The site on large ribosomal subunit protein bL21 posed a mixed chemical problem. Its strands and loops placed aliphatic and aromatic side chains beside charges of both signs, so a binder had to cover a greasy surface without burying charged groups that lacked a partner. Here a 120-residue nanobody was varied against that site. All structures and effects on binding were computed from models of the complex, and none was measured.

Target sequence: MYALVEILGKQYKAVEGQTIQVDLINKMEEGSSLEYATVLAVVDENSAKFGTPYIADAKVKVTYVGDKKGDKIRVFKYEKRKGYRRTQGHRQRYSLITIDQIIA

Starting nanobody: EVQLLESGGGEVQPGGSLRLSCAASGFTFDYLFMSWYRQAPGKQREWVSVIIWDGDTKYAESVKGRFTISRDNAKNTLYLQMSSLRAEDTAVYYCARWGREDGRFLGTSWGQGTLVTVKP

Structure prediction before any mutation:
Amino acid sequence: MYALVEILGKQYKAVEGQTIQVDLINKMEEGSSLEYATVLAVVDENSAKFGTPYIADAKVKVTYVGDKKGDKIRVFKYEKRKGYRRTQGHRQRYSLITIDQIIA
Amino acid sequence: EVQLLESGGGEVQPGGSLRLSCAASGFTFDYLFMSWYRQAPGKQREWVSVIIWDGDTKYAESVKGRFTISRDNAKNTLYLQMSSLRAEDTAVYYCARWGREDGRFLGTSWGQGTLVTVKP
Repeated sequence: MYALVEILGKQYKAVEGQTIQVDLINKMEEGSSLEYATVLAVVDENSAKFGTPYIADAKVKVTYVGDKKGDKIRVFKYEKRKGYRRTQGHRQRYSLITIDQIIA
Repeated sequence: EVQLLESGGGEVQPGGSLRLSCAASGFTFDYLFMSWYRQAPGKQREWVSVIIWDGDTKYAESVKGRFTISRDNAKNTLYLQMSSLRAEDTAVYYCARWGREDGRFLGTSWGQGTLVTVKP
């Protein structure tokens, strides 16, 4: 069984017991509990439910694990005044959440 | 505009086979969920099967092992291969698209249905 849950405008497959990487969630303490009622779909072995856009009374409960920085990437820049191009290092920040319970 | 057009319905004997097709237009074919539903006379529409963007498939218990959902991205077409048909499979079969694209909810779109009759 998994749920499709919307978090900060993006959708994720949520399976109980998994830790997933999502876009950065600001102002969270490690171990904090979160609930998302933005459940778009629930898919089981023998059933599928789809929201319009959300499934009524469905929730995904999660635990905020912490933040992390992604892998270093080169950010390509084009500098207009001379046609100059250069790269600079950048690390996107993400949050880790553990899927505690899918209530469908 | 989103359009779904079912075909392949007809009359069969118990134990027979049919292949339903759903020609789709007006959207990117690789949306999250493509489904088949059916509605028998006097009953509510019920879910039959789904195929999702990664190729995973799920089936209602009543059809598992007898029906196979598939899709052909090049033809923008969803299929339902039905075998070992029973009288209780008699229904109008509907193709449905449910999905989001780039975070936008696109809603549920339905076809017109195709009738499958399994003679008792």

Residues are numbered sequentially along each chain, without an antibody numbering scheme. In the starting model, the binder's F33 and W98 lay against target L4, A41 and F50, while its D54, K58, K64 and R100 formed salt bridges. Each variant was built from and compared with the current lead, initially this starting design.

## Variant 1: I to Y at position 52

Substituting I to Y at position 52, in CDR2, sharply decreased predicted affinity. The isoleucine had rested against target Y2, whereas the tyrosine variant could not be placed reliably on the target. Two aromatic rings can stack well, but this position may have lacked room for the larger side chain.

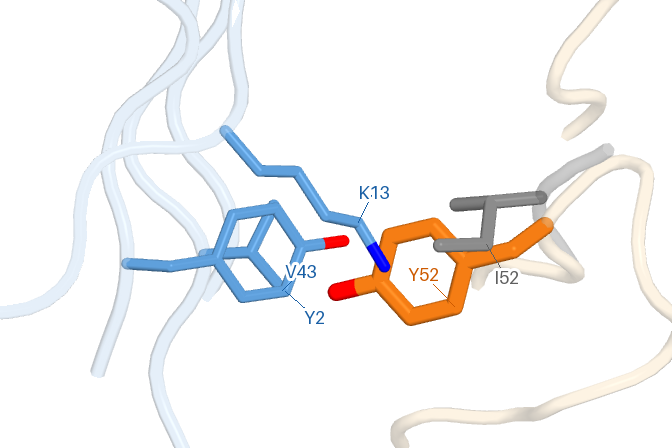
I to Y at position 52 is overlaid on the earlier pose near target Y2, K13 and V43, with the old side chain gray, the new one orange and target residues blue. Dashes in these pictures mark polar contacts in a single prediction; the text counts only contacts that most of the models share.

## Variant 2: I to K at position 52

With I to K at position 52, the nanobody was predicted to bind far more weakly. No dependable pose emerged to show what replaced the packing on target Y2. Lysine probably sacrificed a compact hydrophobic contact while bringing positive charge near target K13.

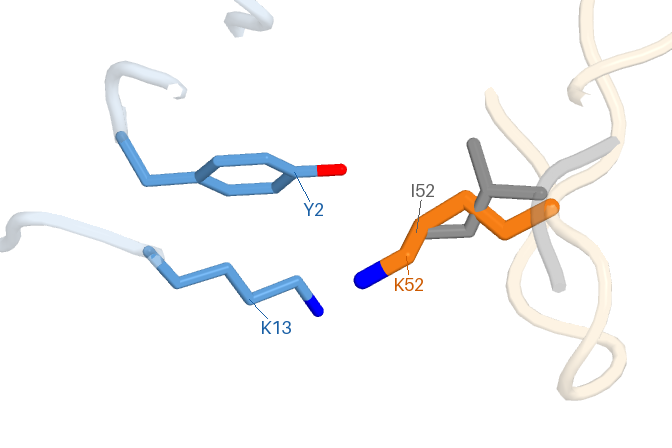
I to K at position 52 is overlaid on the earlier pose beside target Y2 and K13.

## Variant 3: positions 50, 54 and 100

This variant combined V to A at position 50 and D to E at position 54, in CDR2, with R to Q at position 100, in CDR3. Predicted affinity decreased.

In the current lead, V50 grazed target A48 and F50, D54 paired with target K13, and R100 bridged to target E6 while lying against Q11 and L40. The new geometry was uncertain. Reduced packing, a longer acid or the missing positive charge could each have contributed.

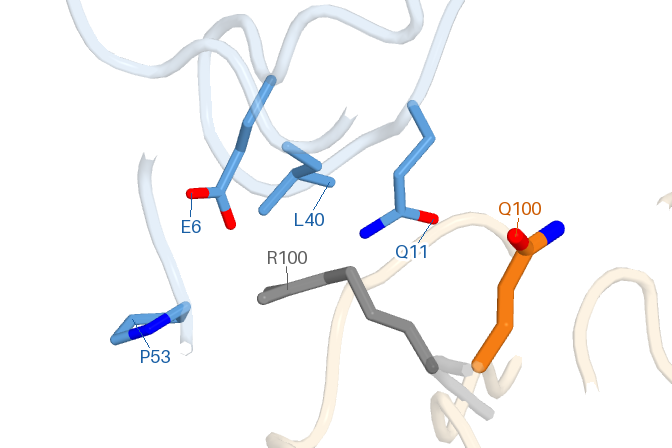
R to Q at position 100 is shown with target E6, Q11, L40 and P53.

## Variant 4: positions 52, 56 and 104

Together, I to L at position 52, D to G at position 56 and R to T at position 104 decreased predicted affinity. In CDR2, I52 had packed against target Y2 and D56 had just brushed it, while R104 in CDR3 had no consistent partner. Altered branching or a more flexible loop may have unsettled CDR2, but without a trustworthy pose or separate tests, no single substitution could be blamed.

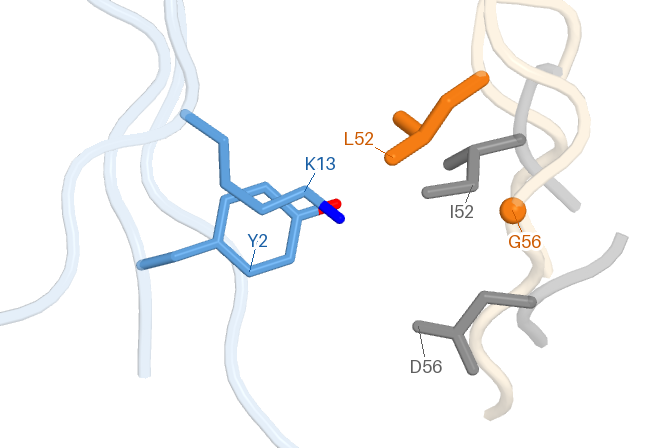
I to L at position 52 and D to G at position 56 appear with target Y2 and K13.

## Variant 5: V to L at position 50

Predicted affinity was essentially unchanged by V to L at position 50. Valine had only skimmed target A48 and F50, whereas the longer leucine packed against target V43 and F50. Elsewhere, binder D56 gained a hydrogen bond to target Y2, and binder R100 lost contact with target L40. These changes may have offset one another, and the starting design remained the current lead.

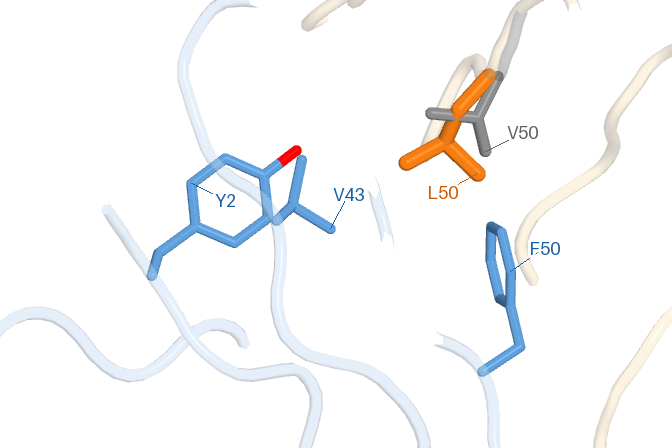
V to L at position 50 is shown near target Y2, V43 and F50, with the old binder overlaid on the new pose.

## Variant 6: F to Y at position 29

The variant carrying F to Y at position 29, in CDR1, was predicted to bind more tightly. Neither ring made sustained contact with the target, so any effect of the added hydroxyl was presumably indirect, perhaps through the seating of the loop.

Binder L32, W47 and I52 gained packing against target Q11, F50 and L4, respectively. Meanwhile, binder F33 lost target V43, and binder W98 lost target L4 and A41. This variant became the current lead.

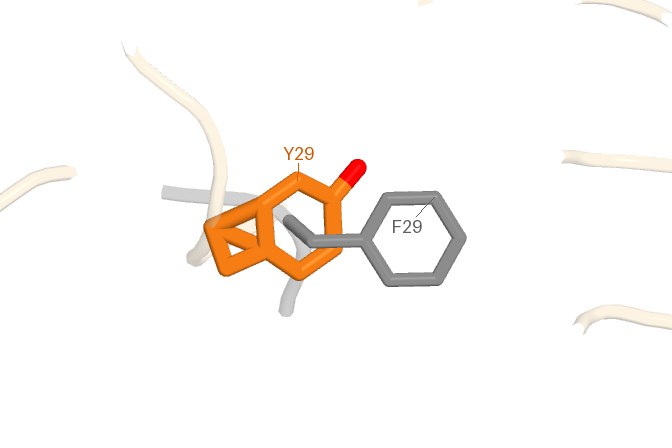
F to Y at position 29 is shown with the old binder overlaid on the new pose and no target residue close enough to draw.

## Variant 7: positions 32, 35 and 98

Combining L to T at position 32, S to F at position 35 and W to I at position 98 greatly decreased predicted affinity. In CDR1, L32 had leaned on target Q11 and S35 had lightly touched target F50. In CDR3, W98 had packed on that same ring and hydrogen-bonded to the backbone of target G51.

The variant had no convincing pose. Isoleucine's side chain cannot form such a bond, and phenylalanine may have crowded the space serine occupied, but the three effects could not be separated.

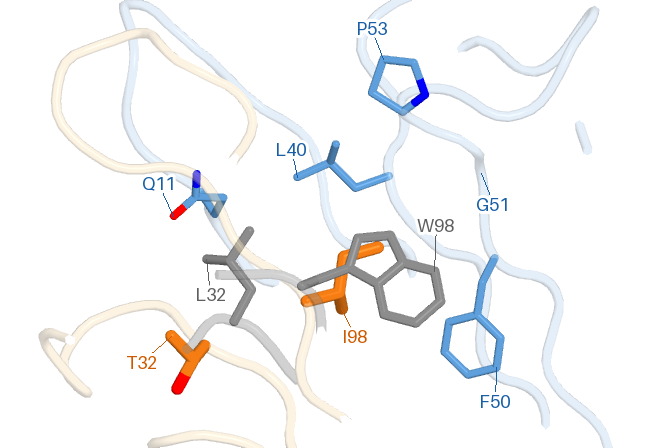
W to I at position 98 and L to T at position 32 appear with target Q11, L40, F50, G51 and P53.

## Variant 8: M to Q at position 34

Changing M to Q at position 34, in CDR1, left predicted affinity about where it was. Neither side chain engaged the target steadily, which may explain why the added polarity was tolerated. Binder F105 picked up target T52, while binder W47 lost target F50. The substitution was not kept at this step.

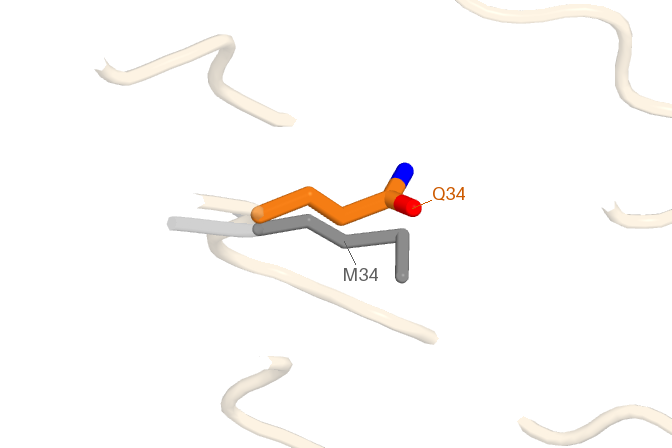
M to Q at position 34 is shown with no target residue close enough to draw.

## Variant 9: D to S at position 30

With D to S at position 30, the nanobody was predicted to bind about as tightly as before. This CDR1 position had no stable target partner in either form, suggesting that its charge contributed little. The current lead kept aspartate.

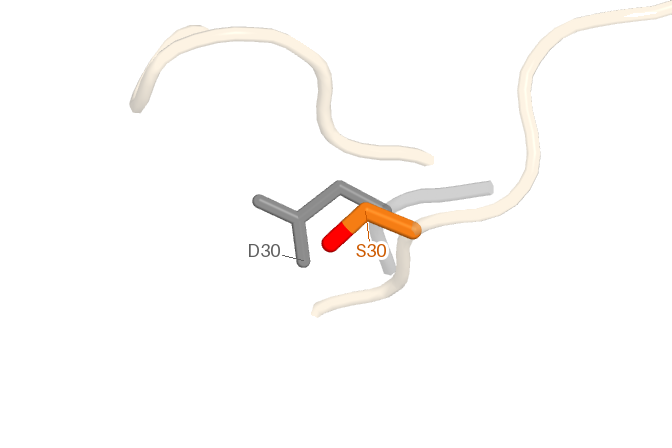
D to S at position 30 is shown with no target residue in drawing range.

## Variant 10: positions 33, 103 and 105

The substitutions were F to R at position 33, in CDR1, with G to I at position 103 and F to R at position 105, in CDR3. Predicted affinity decreased steeply.

Binder F33 had covered target L4, L40, A41 and F50, and binder F105 had met target L40 and P53. Binder G103 had no lasting contact. The new complex could not be modelled with confidence. Placing two charged groups against nonpolar surface was a plausible cause, although losing glycine could also have strained CDR3.

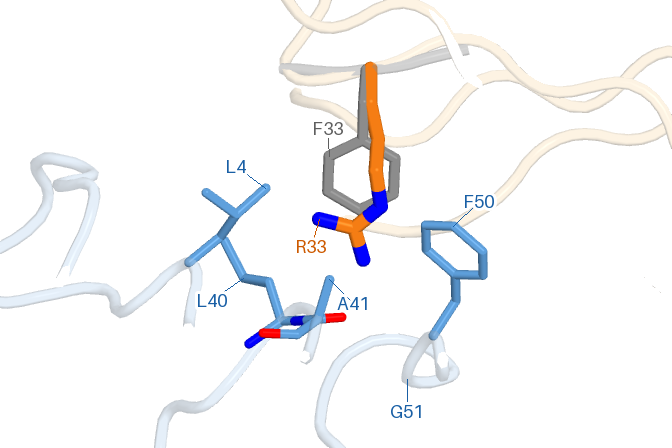
F to R at position 33 is overlaid on the earlier pose among target L4, L40, A41, F50 and G51.

## Variant 11: L to I at position 32

Substituting L to I at position 32 made no appreciable difference to predicted affinity. Leucine had packed against target Q11, while isoleucine, which branches closer to the backbone, held no steady contact. That interaction therefore seemed dispensable, and the current lead stayed as it was.

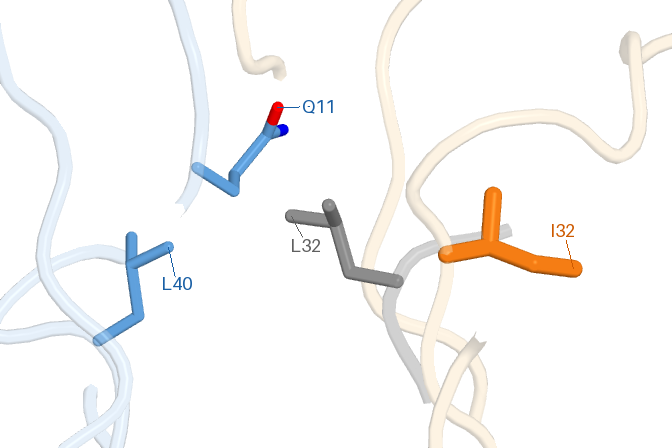
L to I at position 32 appears beside target Q11 and L40.

## Variant 12: W to Y at position 98

After W to Y at position 98, predicted affinity held roughly level. Tryptophan had packed on target F50 and bonded to the backbone of G51, whereas tyrosine packed on target L40 and bonded to the backbone of P53. An aromatic side chain with a hydrogen-bond donor apparently served in either arrangement. The current lead retained tryptophan.

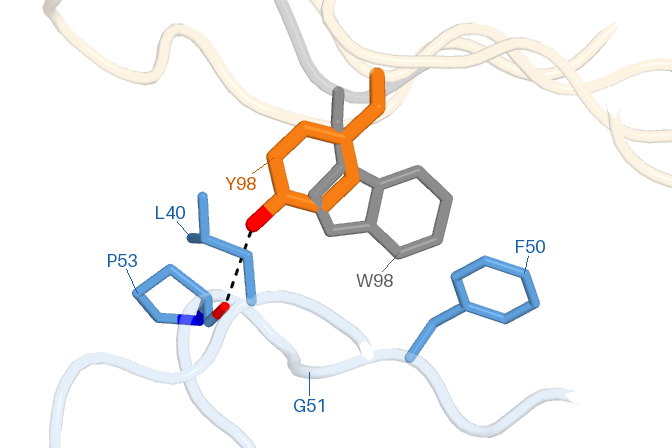
W to Y at position 98 is shown with target L40, F50, G51 and P53.

## Variant 13: D to S at position 54

The nanobody with D to S at position 54 was predicted to bind more weakly. Aspartate had formed a salt bridge with target K13, and the neutral serine found no regular partner. Nearby, binder D56 also lost its hydrogen bond to target Y2. Unlike the aspartate at position 30, this one faced a complementary charge, which probably explained why the same substitution mattered here.

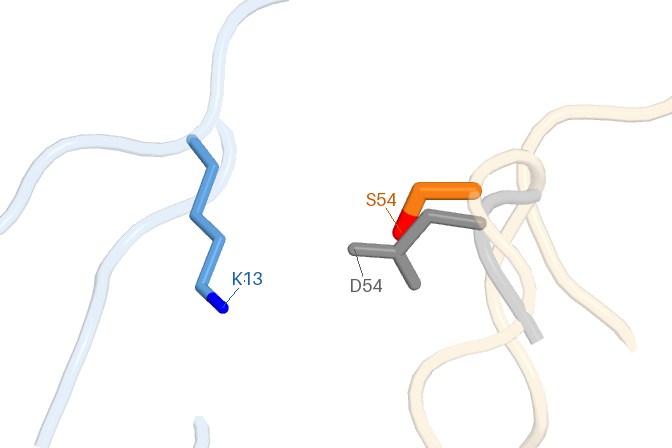
D to S at position 54 appears beside target K13.

## Variant 14: positions 34, 100 and 108

Combining M to Q at position 34, R to I at position 100 and T to P at position 108 increased predicted affinity. Position 34 still made no steady contact. Binder R100, by now only grazing target Q11, gave way to an isoleucine that packed against it. Further along CDR3, threonine's faint contact with target G51 was replaced by proline packing on target T52.

Glutamine at position 34 had been neutral alone, which pointed toward the CDR3 pair without isolating either member. All three substitutions passed into the current lead.

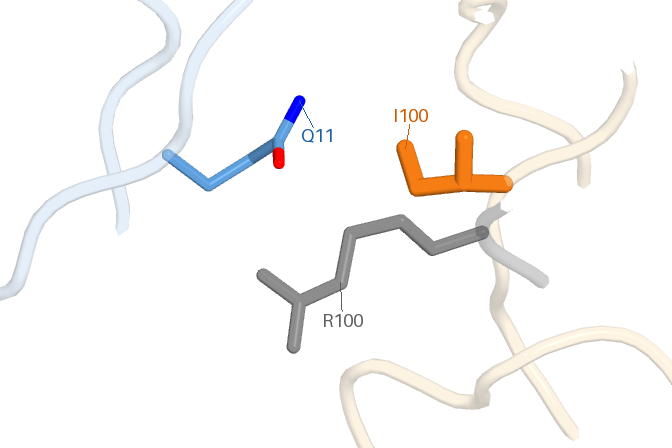
R to I at position 100 is shown beside target Q11.

## Variant 15: F to P at position 105

With F to P at position 105, the nanobody was predicted to bind more tightly. Phenylalanine had contacted target L40 and P53. Proline kept both and added target E6 and Y54, although binder I52 lost its packing on target Y2. The smaller, rigid ring may have let CDR3 settle closer to the surface. This variant became the current lead.

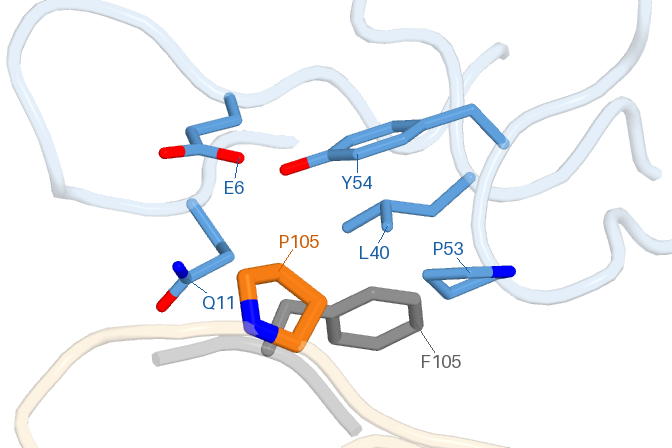
F to P at position 105 appears with target E6, Q11, L40, P53 and Y54.

## Variant 16: K to W at position 58

Changing K to W at position 58, in CDR2, decreased predicted affinity. Lysine had both packed on target V43 and formed a salt bridge with target E45. Tryptophan kept target V43 and reached Y2, but could not pair with the acid.

Binder L32 and I52 gained contacts with target L40 and K13, respectively. However, the polar links from binder D56, E61 and K64 to target Y2, N46 and E45 were lost. The added packing apparently did not compensate.

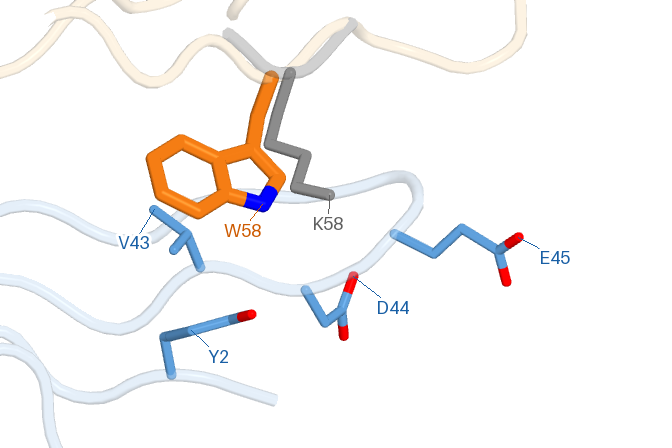
K to W at position 58 is shown with target Y2, V43, D44 and E45.

## Variant 17: D to L at position 56

Substituting D to L at position 56 caused a large decrease in predicted affinity. In the current lead, this aspartate hydrogen-bonded to target Y2 and formed a salt bridge with target K13. Leucine, similar in shape but nonpolar, merely rested against the tyrosine. The carboxylate was thus probably what made this position valuable.

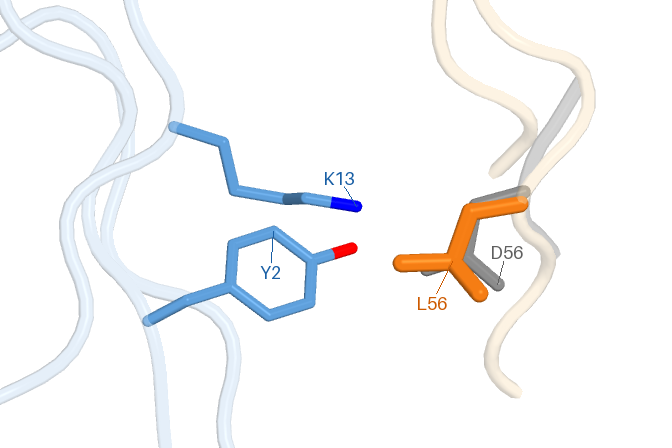
D to L at position 56 appears with target Y2 and K13.

## The resulting design

The best design was variant 15, which was predicted to bind far more tightly than the starting nanobody. It carried F to Y at position 29, M to Q at position 34, R to I at position 100, F to P at position 105 and T to P at position 108.

Final sequence: EVQLLESGGGEVQPGGSLRLSCAASGFTYDYLFQSWYRQAPGKQREWVSVIIWDGDTKYAESVKGRFTISRDNAKNTLYLQMSSLRAEDTAVYYCARWGIEDGRPLGPSWGQGTLVTVKP

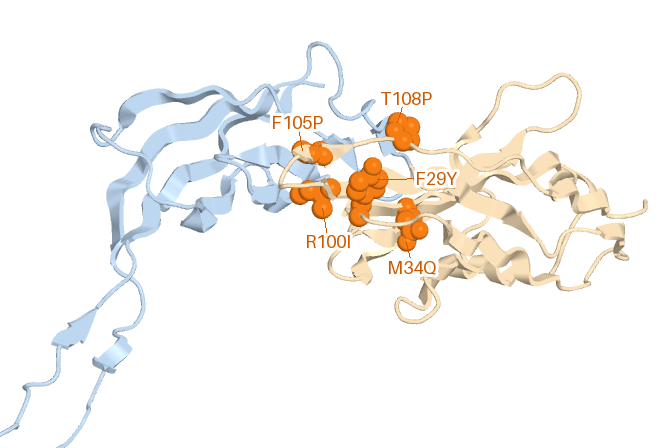
The whole final complex is shown with the target pale blue, the binder pale orange and the side chains that differ from the start as orange spheres.

The predictions favored a binder that covered the target's hydrophobic patch with aromatic and aliphatic side chains. Binder F33 spanned target L4, L40, A41 and F50, with binder Y37, W47, V50 and W98 also gathered around target F50. Binder I52 and W53 covered target L4. Position 98 accepted tyrosine and position 50 accepted leucine, but position 52 strongly favored isoleucine over tyrosine or lysine. In CDR3, the models preferred compact nonpolar residues: proline at 105 and, tested only in combination, isoleucine at 100 and proline at 108. Tyrosine was favored at 29 despite making no steady contact.

Around that patch, the predictions favored matched charges: aspartates at 54 and 56 facing target K13, and lysine at 58 facing target E45, accompanied by the binder's framework residues E61 and K64 at the target's E45 and N46 loop. They argued against trading the salt bridges at 54, 56 and 58 for neutral or greasier side chains and, less directly, against putting charge on the hydrophobic patch.